# Case study: a nanobody at the C-terminal helix and tail of a tautomerase-domain protein

Target, a 4-oxalocrotonate tautomerase domain-containing protein from Clostridia (possibly one domain of it): MPVVKIHISSTVLPFQKPLLVKEVRNSLVELLNIDEQIGQVILYEALPQLRNAHESRNSNFVYVEIVMYPGRSPEIKKTLLQRVCSLVSKYIEIEIKDINSCIIEIPPENWYGGITYS
Binder, the starting nanobody: QVQLAESGGGLVQAGGSLRLSCAASGRTSLLNTMGWFRQAPGKERDFVAGIFVATGSTYYADSVKGRFTITRDNYKNTLYLQMDSLKPEDTAVYYCKGHVLDEARNTSWFVWGQGTLVTVSS

Structure prediction before any mutation:
């Protein structure tokens, strides 16, 4: 753990999606100072008709979830959120203002699997 | 403060060729991607081709693959679209789009040119 989920429209260009998920995982390792074997990133695409927001919002809006253990400083968490949003904008060609992101902290006892059980 | 200006549109017969230009000015060092879009009358603006400024990697809509070539001159900050084997369905206003990414300020935005008309007669 951590796990990053990135939710985009299936119509969003450009198509550098493998580079995005690789660079996001590299940022997890760097910014959280975790073992290079740790961290998972998943890109989710949905058809436009399965996505909805108010008409005043960009229909290609992006949502990012970062699931991680608690205990990191607010400063590290802000830096991580900003880095991931910048990478999404770089590779998905979406304005940063149309990306919403959050960190979901879960206690270690609520995580099972991966490299460690502690 | 990035501005885009298209040129090179015109009337051409089917099977012919045209080359579009898009001159970028202002804070062009922040350009992340550039691309071409087109809008036929009564239709939505559609993607045609794009390029990553830093790497030169290109992408094309399926409808233009093999016929259109996107290139960029880094010194002139000018984007080109070479359009070969033109078809009547390529008739549209062609727009240049830039994606500006300011990583230091954690902000990004799109800029558009005014468009250039391409008409392909049968």

The structures and binding effects described here are model predictions, not experimental findings. Numbering is sequential along each chain.

The site on the target combines a helix and two loops. The helix presents Leu19, Gln82, Ser86, Ser89, Lys90 and Tyr91; one loop supplies Leu13 to Gln16, and the tail after the helix supplies Ile92 to Ile96. It therefore offers greasy patches, polar groups, a positive charge at Lys90 and negative charges at Glu93 and Glu95.

In the starting binder, CDR3 lies along the helix and tail. His99 and Ser108 hydrogen bond to target Ser89, Lys97 forms a salt bridge with Glu93, and Phe110 covers Glu93, Ile94 and Glu95. Asn32 in CDR1 meets Lys90, while Phe52 in CDR2 and the framework residue Phe47 reach towards the Leu13 to Gln16 loop. Each variant below is compared with the reference, the best design up to that point.

1. The first variant carried the mutation S108K, late in CDR3. In the reference, the Ser108 side chain hydrogen bonded to Ser89 and to the backbone of Ile96, and also packed against Ile96. The predicted effect was strongly negative, and the reference stayed in place. The model gave no reliable placement for Lys108, so its new contacts cannot be read. A likely reason is that a long, charged chain cannot replace a small hydroxyl beside Ile96.

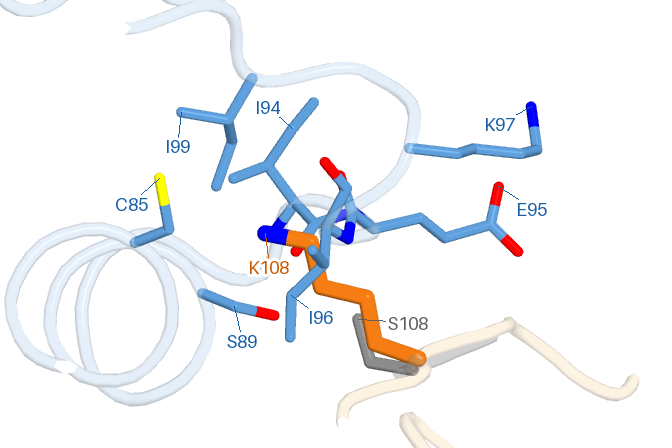
Close-up of S108K laid onto the reference pose, with the old side chain gray, the new one orange and target residues including Ser89, Glu95 and Ile96 blue. Here and below, any dashes link polar atoms that lie close in one sampled model; a bond that most other predictions lack is treated as absent in the text.

2. Next came H99L, in the first half of CDR3. His99 had hydrogen bonded to Ser89 and packed against both Ser89 and Glu93. Predicted affinity decreased by a wide margin, so the reference was kept. No dependable pose emerged for Leu99. Leucine has a bulk of its own but no polar side-chain group, so it probably left Ser89 and Glu93 without a suitable partner.

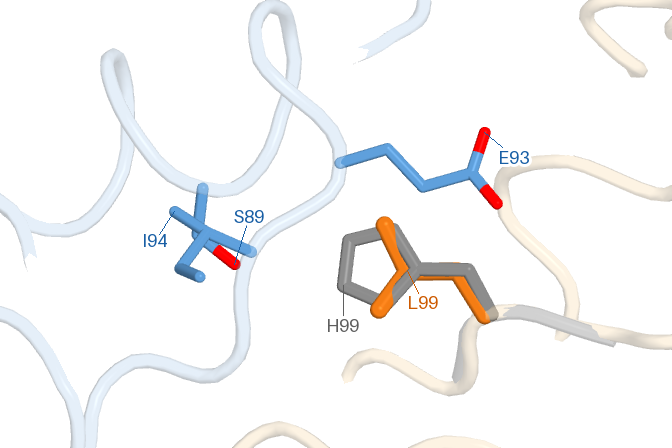
Close-up of H99L laid onto the reference pose, near target residues Ser89, Glu93 and Ile94.

3. The mutation N106F replaced a polar CDR3 residue that rested against Gln82 on the target's helix. This variant ranked higher than the reference and became the new reference. Phe106 still packed against Gln82, and elsewhere Tyr59 of the binder gained a hydrogen bond to Gln16. The larger aromatic side chain may cover the helix surface better than asparagine did, although the listed contact at this position is unchanged.

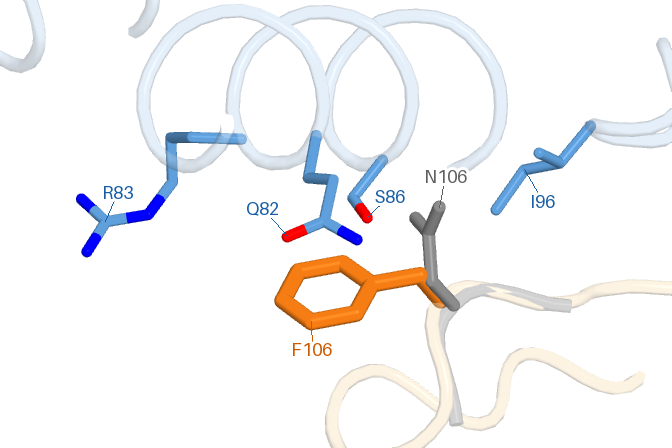
Close-up of N106F, with target residues Gln82, Arg83, Ser86 and Ile96.

4. N32Q lengthened a CDR1 side chain while keeping its amide group. Asn32 had hydrogen bonded to the backbone of Lys90 and packed against that residue. The change was computed to be unfavorable, and the reference held. Gln32 kept only a marginal contact with Lys90. Phe52 moved into contact with Lys90, but the Tyr59 bond to Gln16 disappeared. The same chemistry on a longer chain seems not to suit this spot.

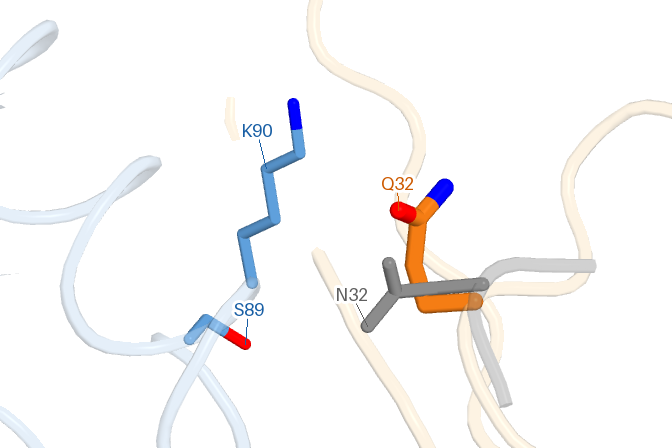
Close-up of N32Q, with target residues Ser89 and Lys90.

5. S108V returned to the serine that bonded to Ser89 and the Ile96 backbone, this time with a compact, greasy replacement. Computed binding went down sharply; the reference was unchanged. Again the new residue could not be placed with confidence. Valine's side chain cannot hydrogen bond, which probably cost both of the polar links that serine had made.

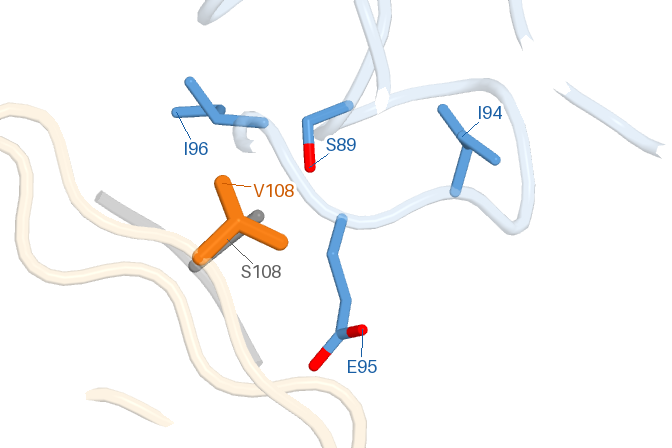
Close-up of S108V laid onto the reference pose, near target residues Ser89, Ile94, Glu95 and Ile96.

6. At the end of CDR3, F110W exchanged one aromatic residue for a larger one. Phe110 had packed against Glu93, Ile94 and Glu95, and its backbone had hydrogen bonded to Glu95. The variant ranked much lower and was not adopted. Trp110 still packed against all three target residues, but the backbone bond to Glu95 was gone, as was the Tyr59 bond to Gln16. The extra bulk may have disturbed the fit of this segment.

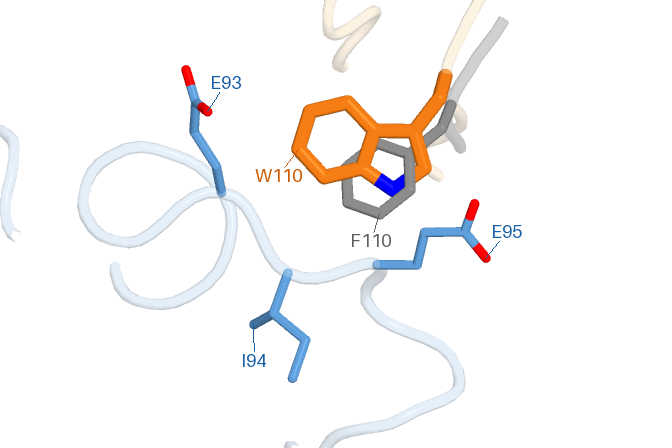
Close-up of F110W, with target residues Glu93, Ile94 and Glu95.

7. S108Q put a longer polar side chain where Ser108 had bonded to Ser89 and the Ile96 backbone. Predicted affinity fell heavily, leaving the reference as it was. There was no trustworthy pose from which to read Gln108's contacts. Glutamine can hydrogen bond, so polarity alone appears insufficient here; its greater size is the likelier problem.

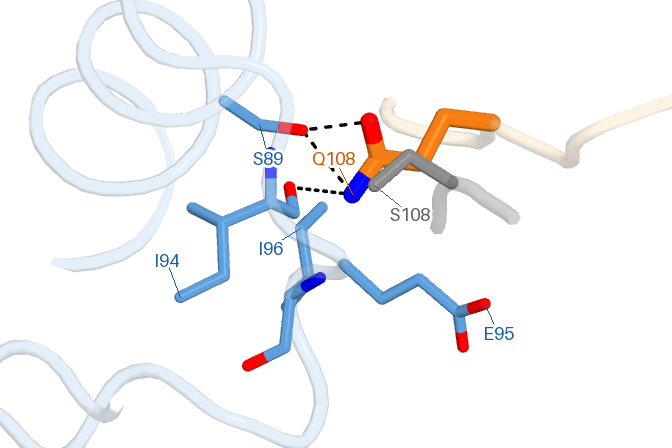
Close-up of S108Q laid onto the reference pose, near target residues Ser89, Ile94, Glu95 and Ile96.

8. F110Y added a hydroxyl to the ring that covered Glu93, Ile94 and Glu95. The predicted effect was negative, and the reference remained. Tyr110's side chain gained a hydrogen bond to the backbone of Glu93 and packed against Glu93 and Glu95. It lost its contact with Ile94 and the backbone bond to Glu95, and Tyr59 again let go of Gln16. The added polar group may suit the greasy contact with Ile94 poorly.

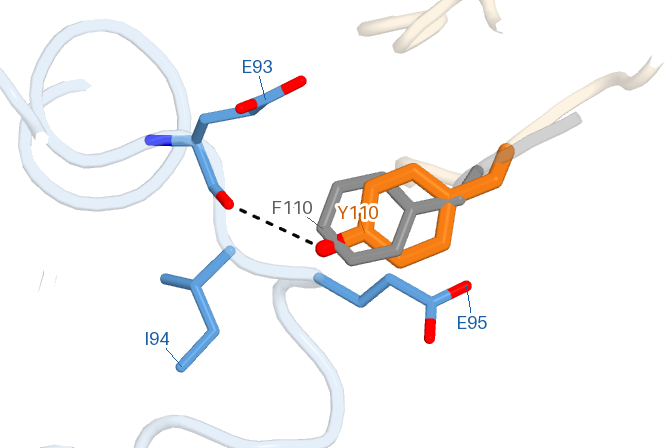
Close-up of F110Y, with target residues Glu93, Ile94 and Glu95.

9. F106L tested whether a smaller, non-aromatic side chain would serve against Gln82, where Phe106 now packed. It ranked lower, and Phe106 was retained. Leu106 also packed against Gln82, and no other contact change was noted, so the contacts do not explain the result. The loss of the broad aromatic ring is a reasonable suspicion.

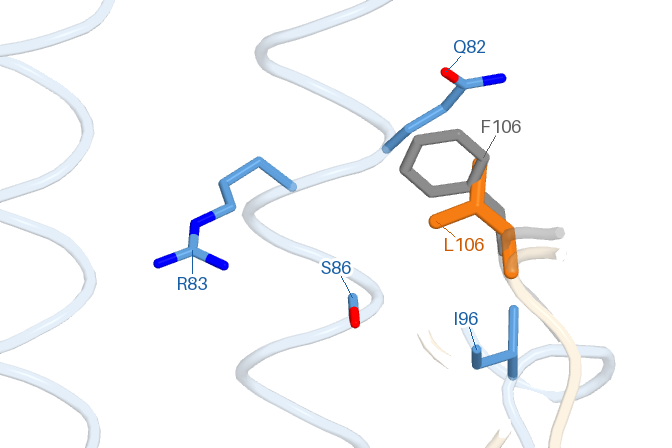
Close-up of F106L, with target residues Gln82, Arg83, Ser86 and Ile96.

10. Two mutations came together: F52M in CDR2 and L101I in CDR3. Phe52 had packed against Gln16 and Tyr91, and Leu101 against Lys90. The pair was computed to be unfavorable and was set aside. Met52 kept Tyr91 but not Gln16, while Ile101 still met Lys90. There were gains too: Ser57 bonded to Gln16, Tyr59 packed against Pro14, and His99 bonded to the backbone of Ile94. Losing the aromatic ring at position 52 may matter, but the two changes cannot be separated.

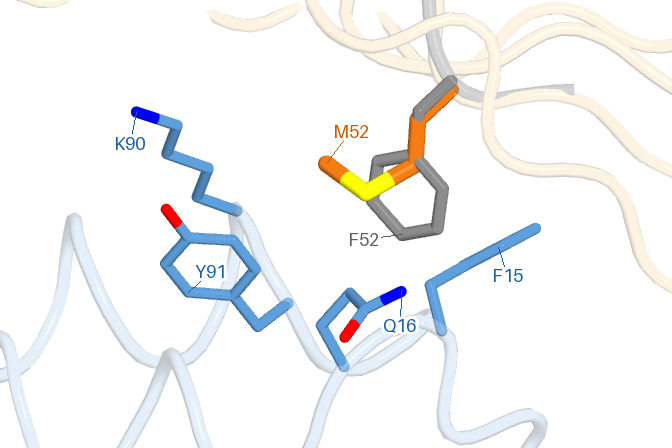
Close-up of F52M, with target residues Phe15, Gln16, Lys90 and Tyr91.

11. This variant joined S57L in CDR2 to F110R in CDR3. Ser57 had made only a marginal contact with Gln16, whereas Phe110 covered Glu93, Ile94 and Glu95 and held Glu95 through its backbone. Computed binding went down, and neither mutation was kept. Leu57 packed against Gln16, and Arg110 formed a salt bridge with Glu95, but position 110 lost Glu93, Ile94 and its backbone bond. Tyr59 exchanged its Gln16 bond for packing on Pro14. One new charge pair perhaps did not repay the lost greasy cover, though the share of each mutation is unknown.

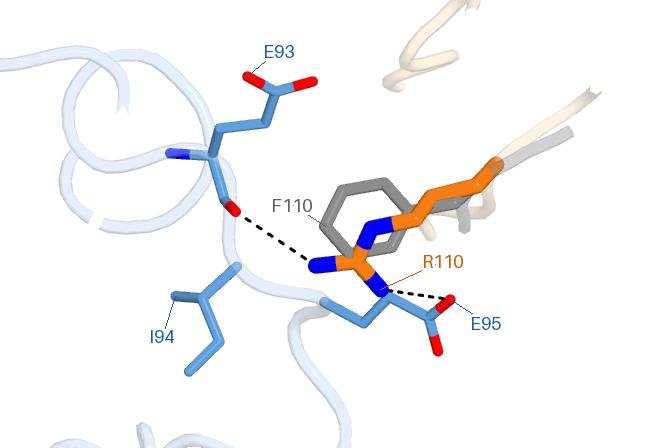
Close-up of F110R, with target residues Glu93, Ile94 and Glu95.

12. Y59L and F110L were made together. Tyr59 had hydrogen bonded to Gln16 and to the backbone of Phe15, and had packed against both; Phe110 had its usual contacts along the tail. The predicted effect was strongly negative, so the reference stood. Leu59 packed only against Leu13. Leu110 kept the backbone bond to Glu95 but packed against that residue alone. New contacts from Thr33 and His99 to Glu93, and from His99 to the Ile94 backbone, did not offset the change. Both positions lost an aromatic ring, and the blame cannot be divided.

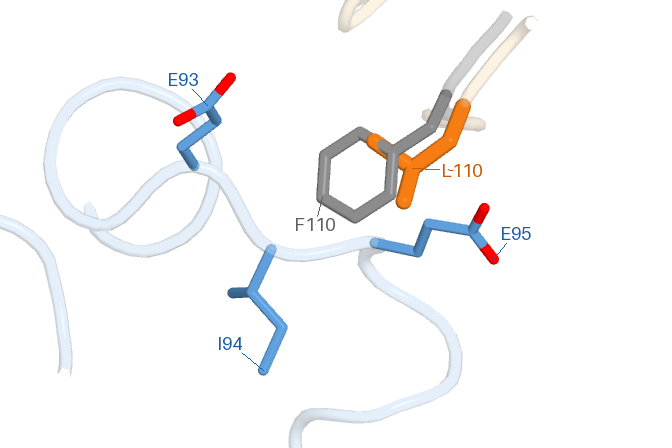
Close-up of F110L, with target residues Glu93, Ile94 and Glu95.

13. N32K placed a positive charge where Asn32 had bonded to the Lys90 backbone and packed against that residue. This variant ranked far lower and was not taken up. Lys32 had no position the model could support. Repulsion between like charges, Lys32 and the target's Lys90, is a plausible cause.

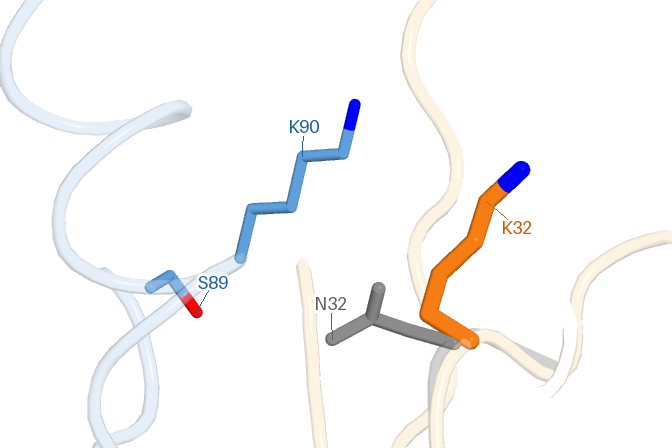
Close-up of N32K laid onto the reference pose, near target residues Ser89 and Lys90.

14. N32D and L101Y changed both binder residues that met Lys90: Asn32 through a hydrogen bond and packing, Leu101 through packing. Predicted affinity decreased greatly, and the reference was retained. Neither new residue was confidently placed. An acid near Lys90 might look attractive by charge, yet the pair fared badly, and nothing here shows which mutation was responsible.

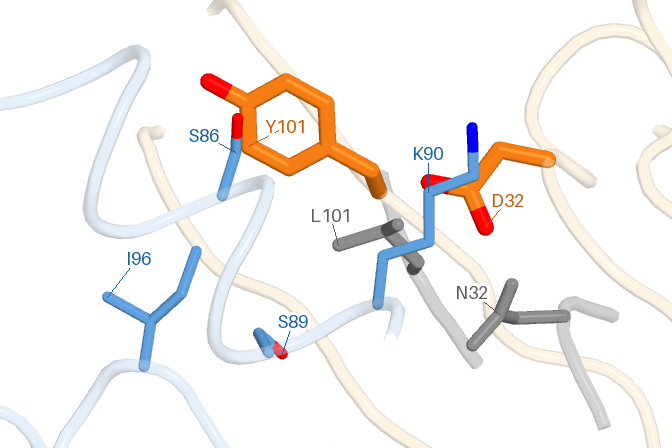
Close-up of N32D and L101Y, with target residues Ser86, Ser89, Lys90 and Ile96.

15. F110V trimmed the aromatic side chain that spanned Glu93, Ile94 and Glu95. It was computed to be unfavorable, and Phe110 stayed. Val110 touched only Glu95, without the backbone bond. Leu101 gained contact with Ile96, but Ser108 lost its bond to Ser89 and Tyr59 its bond to Gln16. Valine is probably too small to cover the tail as phenylalanine does.

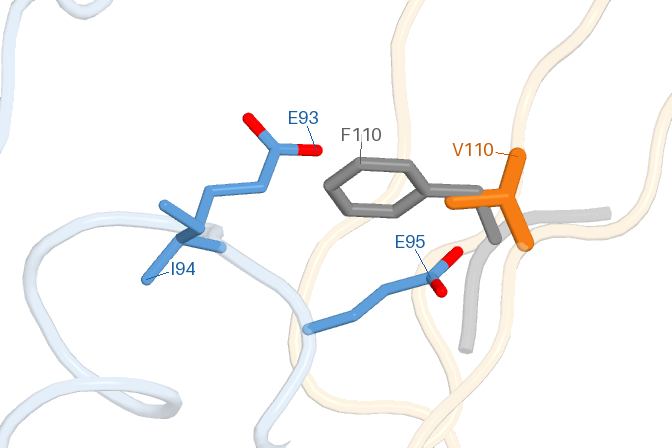
Close-up of F110V, with target residues Glu93, Ile94 and Glu95.

16. V100A shortened a CDR3 side chain that had no steady contact with the target. Computed binding went up, and the variant became the new reference. Ala100 made no steady contact either. Nearby, His99 gained a hydrogen bond to Glu93 and packed against it, while Tyr59 gave up Gln16 for packing on Pro14. Any benefit must be indirect; perhaps the smaller side chain lets CDR3 settle differently.

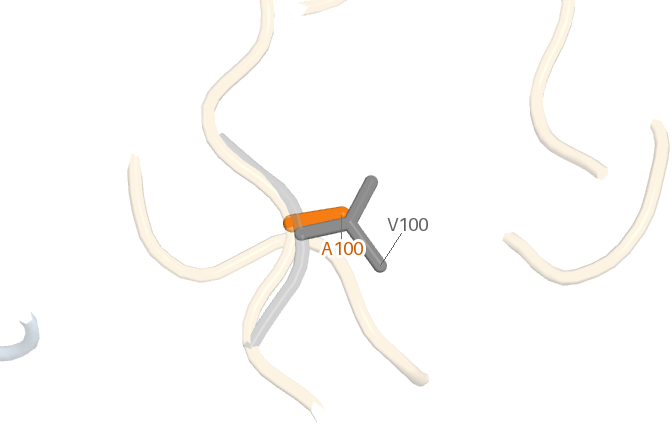
Close-up of V100A, where no target residue lies close enough to be drawn.

17. Two CDR2 mutations followed, I51F and Y59K. Ile51 had no steady target contact, and Tyr59 packed against Pro14. The pair ranked higher and was carried forward as the reference. Phe51 still made no steady contact, whereas Lys59 packed against Pro14 and Phe15. Lys97 added packing on Glu93, and Phe52 lost Tyr91. The carbon chain of Lys59 may rest well on this loop, but the gain belongs to the pair.

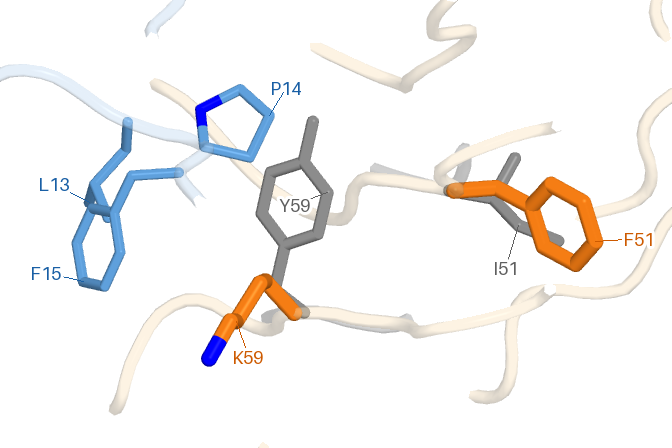
Close-up of I51F and Y59K, with target residues Leu13, Pro14 and Phe15.

18. H99N replaced the histidine that now hydrogen bonded to, and packed against, both Ser89 and Glu93. The predicted effect was strongly negative, and the reference was kept. Asn99 retained only the hydrogen bond to Glu93. Phe52 shifted from Pro14 to Lys90 and Tyr91, Thr33 met Phe15, and contacts from Phe47 to Pro14 and Thr55 to Gln16 were lost. Asparagine is polar but smaller and lacks the aromatic ring, which may explain the lost hold on Ser89.

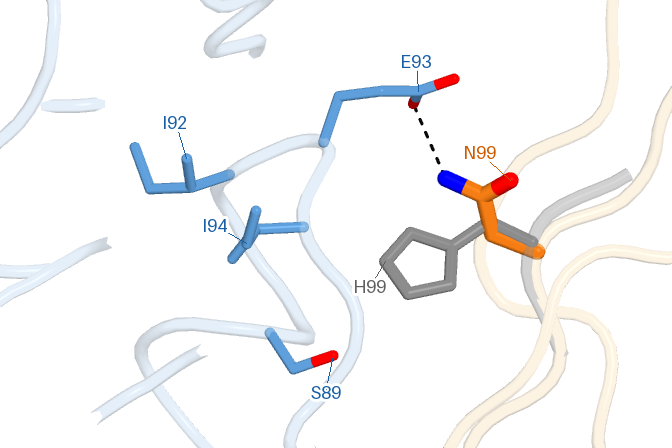
Close-up of H99N, with target residues Ser89, Ile92, Glu93 and Ile94.

The best design overall is the variant from paragraph 17, carrying N106F, V100A, I51F and Y59K. It is predicted to bind far better than the starting nanobody.

Final binder: QVQLAESGGGLVQAGGSLRLSCAASGRTSLLNTMGWFRQAPGKERDFVAGFFVATGSTKYADSVKGRFTITRDNYKNTLYLQMDSLKPEDTAVYYCKGHALDEARFTSWFVWGQGTLVTVSS

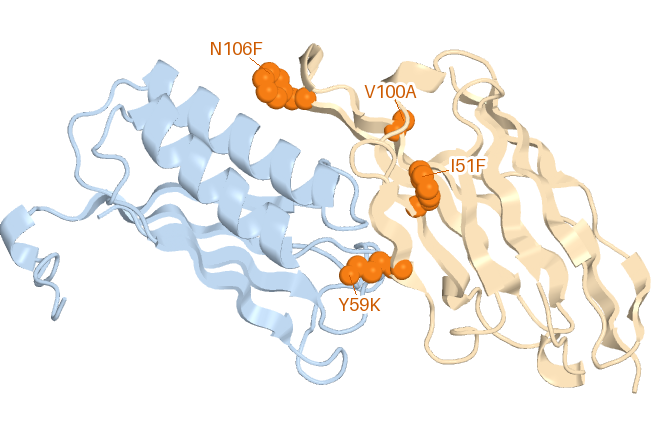
The whole final complex, with the target pale blue, the binder pale orange and the side chains that differ from the start shown as orange spheres.

What this target wants from a binder, as far as the predictions go, is a closely fitted CDR3 along the helix and tail. They favor serine at 108, small and able to hydrogen bond to Ser89 and the Ile96 backbone; lysine, valine and glutamine all fared much worse. They favor histidine at 99, which is both polar and aromatic, over leucine or asparagine. Phenylalanine is preferred at 110, where it covers Glu93 to Glu95. Tryptophan, tyrosine and valine each ranked lower there, as did arginine and leucine in paired variants. At 106, phenylalanine was favored over both asparagine and leucine against Gln82.

In CDR1, asparagine at 32 suits Lys90: glutamine and lysine lost ground, and aspartate did so only alongside another mutation. In CDR2, lysine at 59 is favored with phenylalanine at 51, though their shares are unresolved. Phe52 and Leu101 were changed only in combinations, so their preference is less certain. Lys97, paired with Glu93, was never varied; keeping it is sensible on charge grounds.

The predictions advise against bulk at 108, positive charge beside Lys90, and trading the ring at 110 for a single new polar or charged contact. They also suggest that a residue without target contacts, such as the one at 100, can still matter.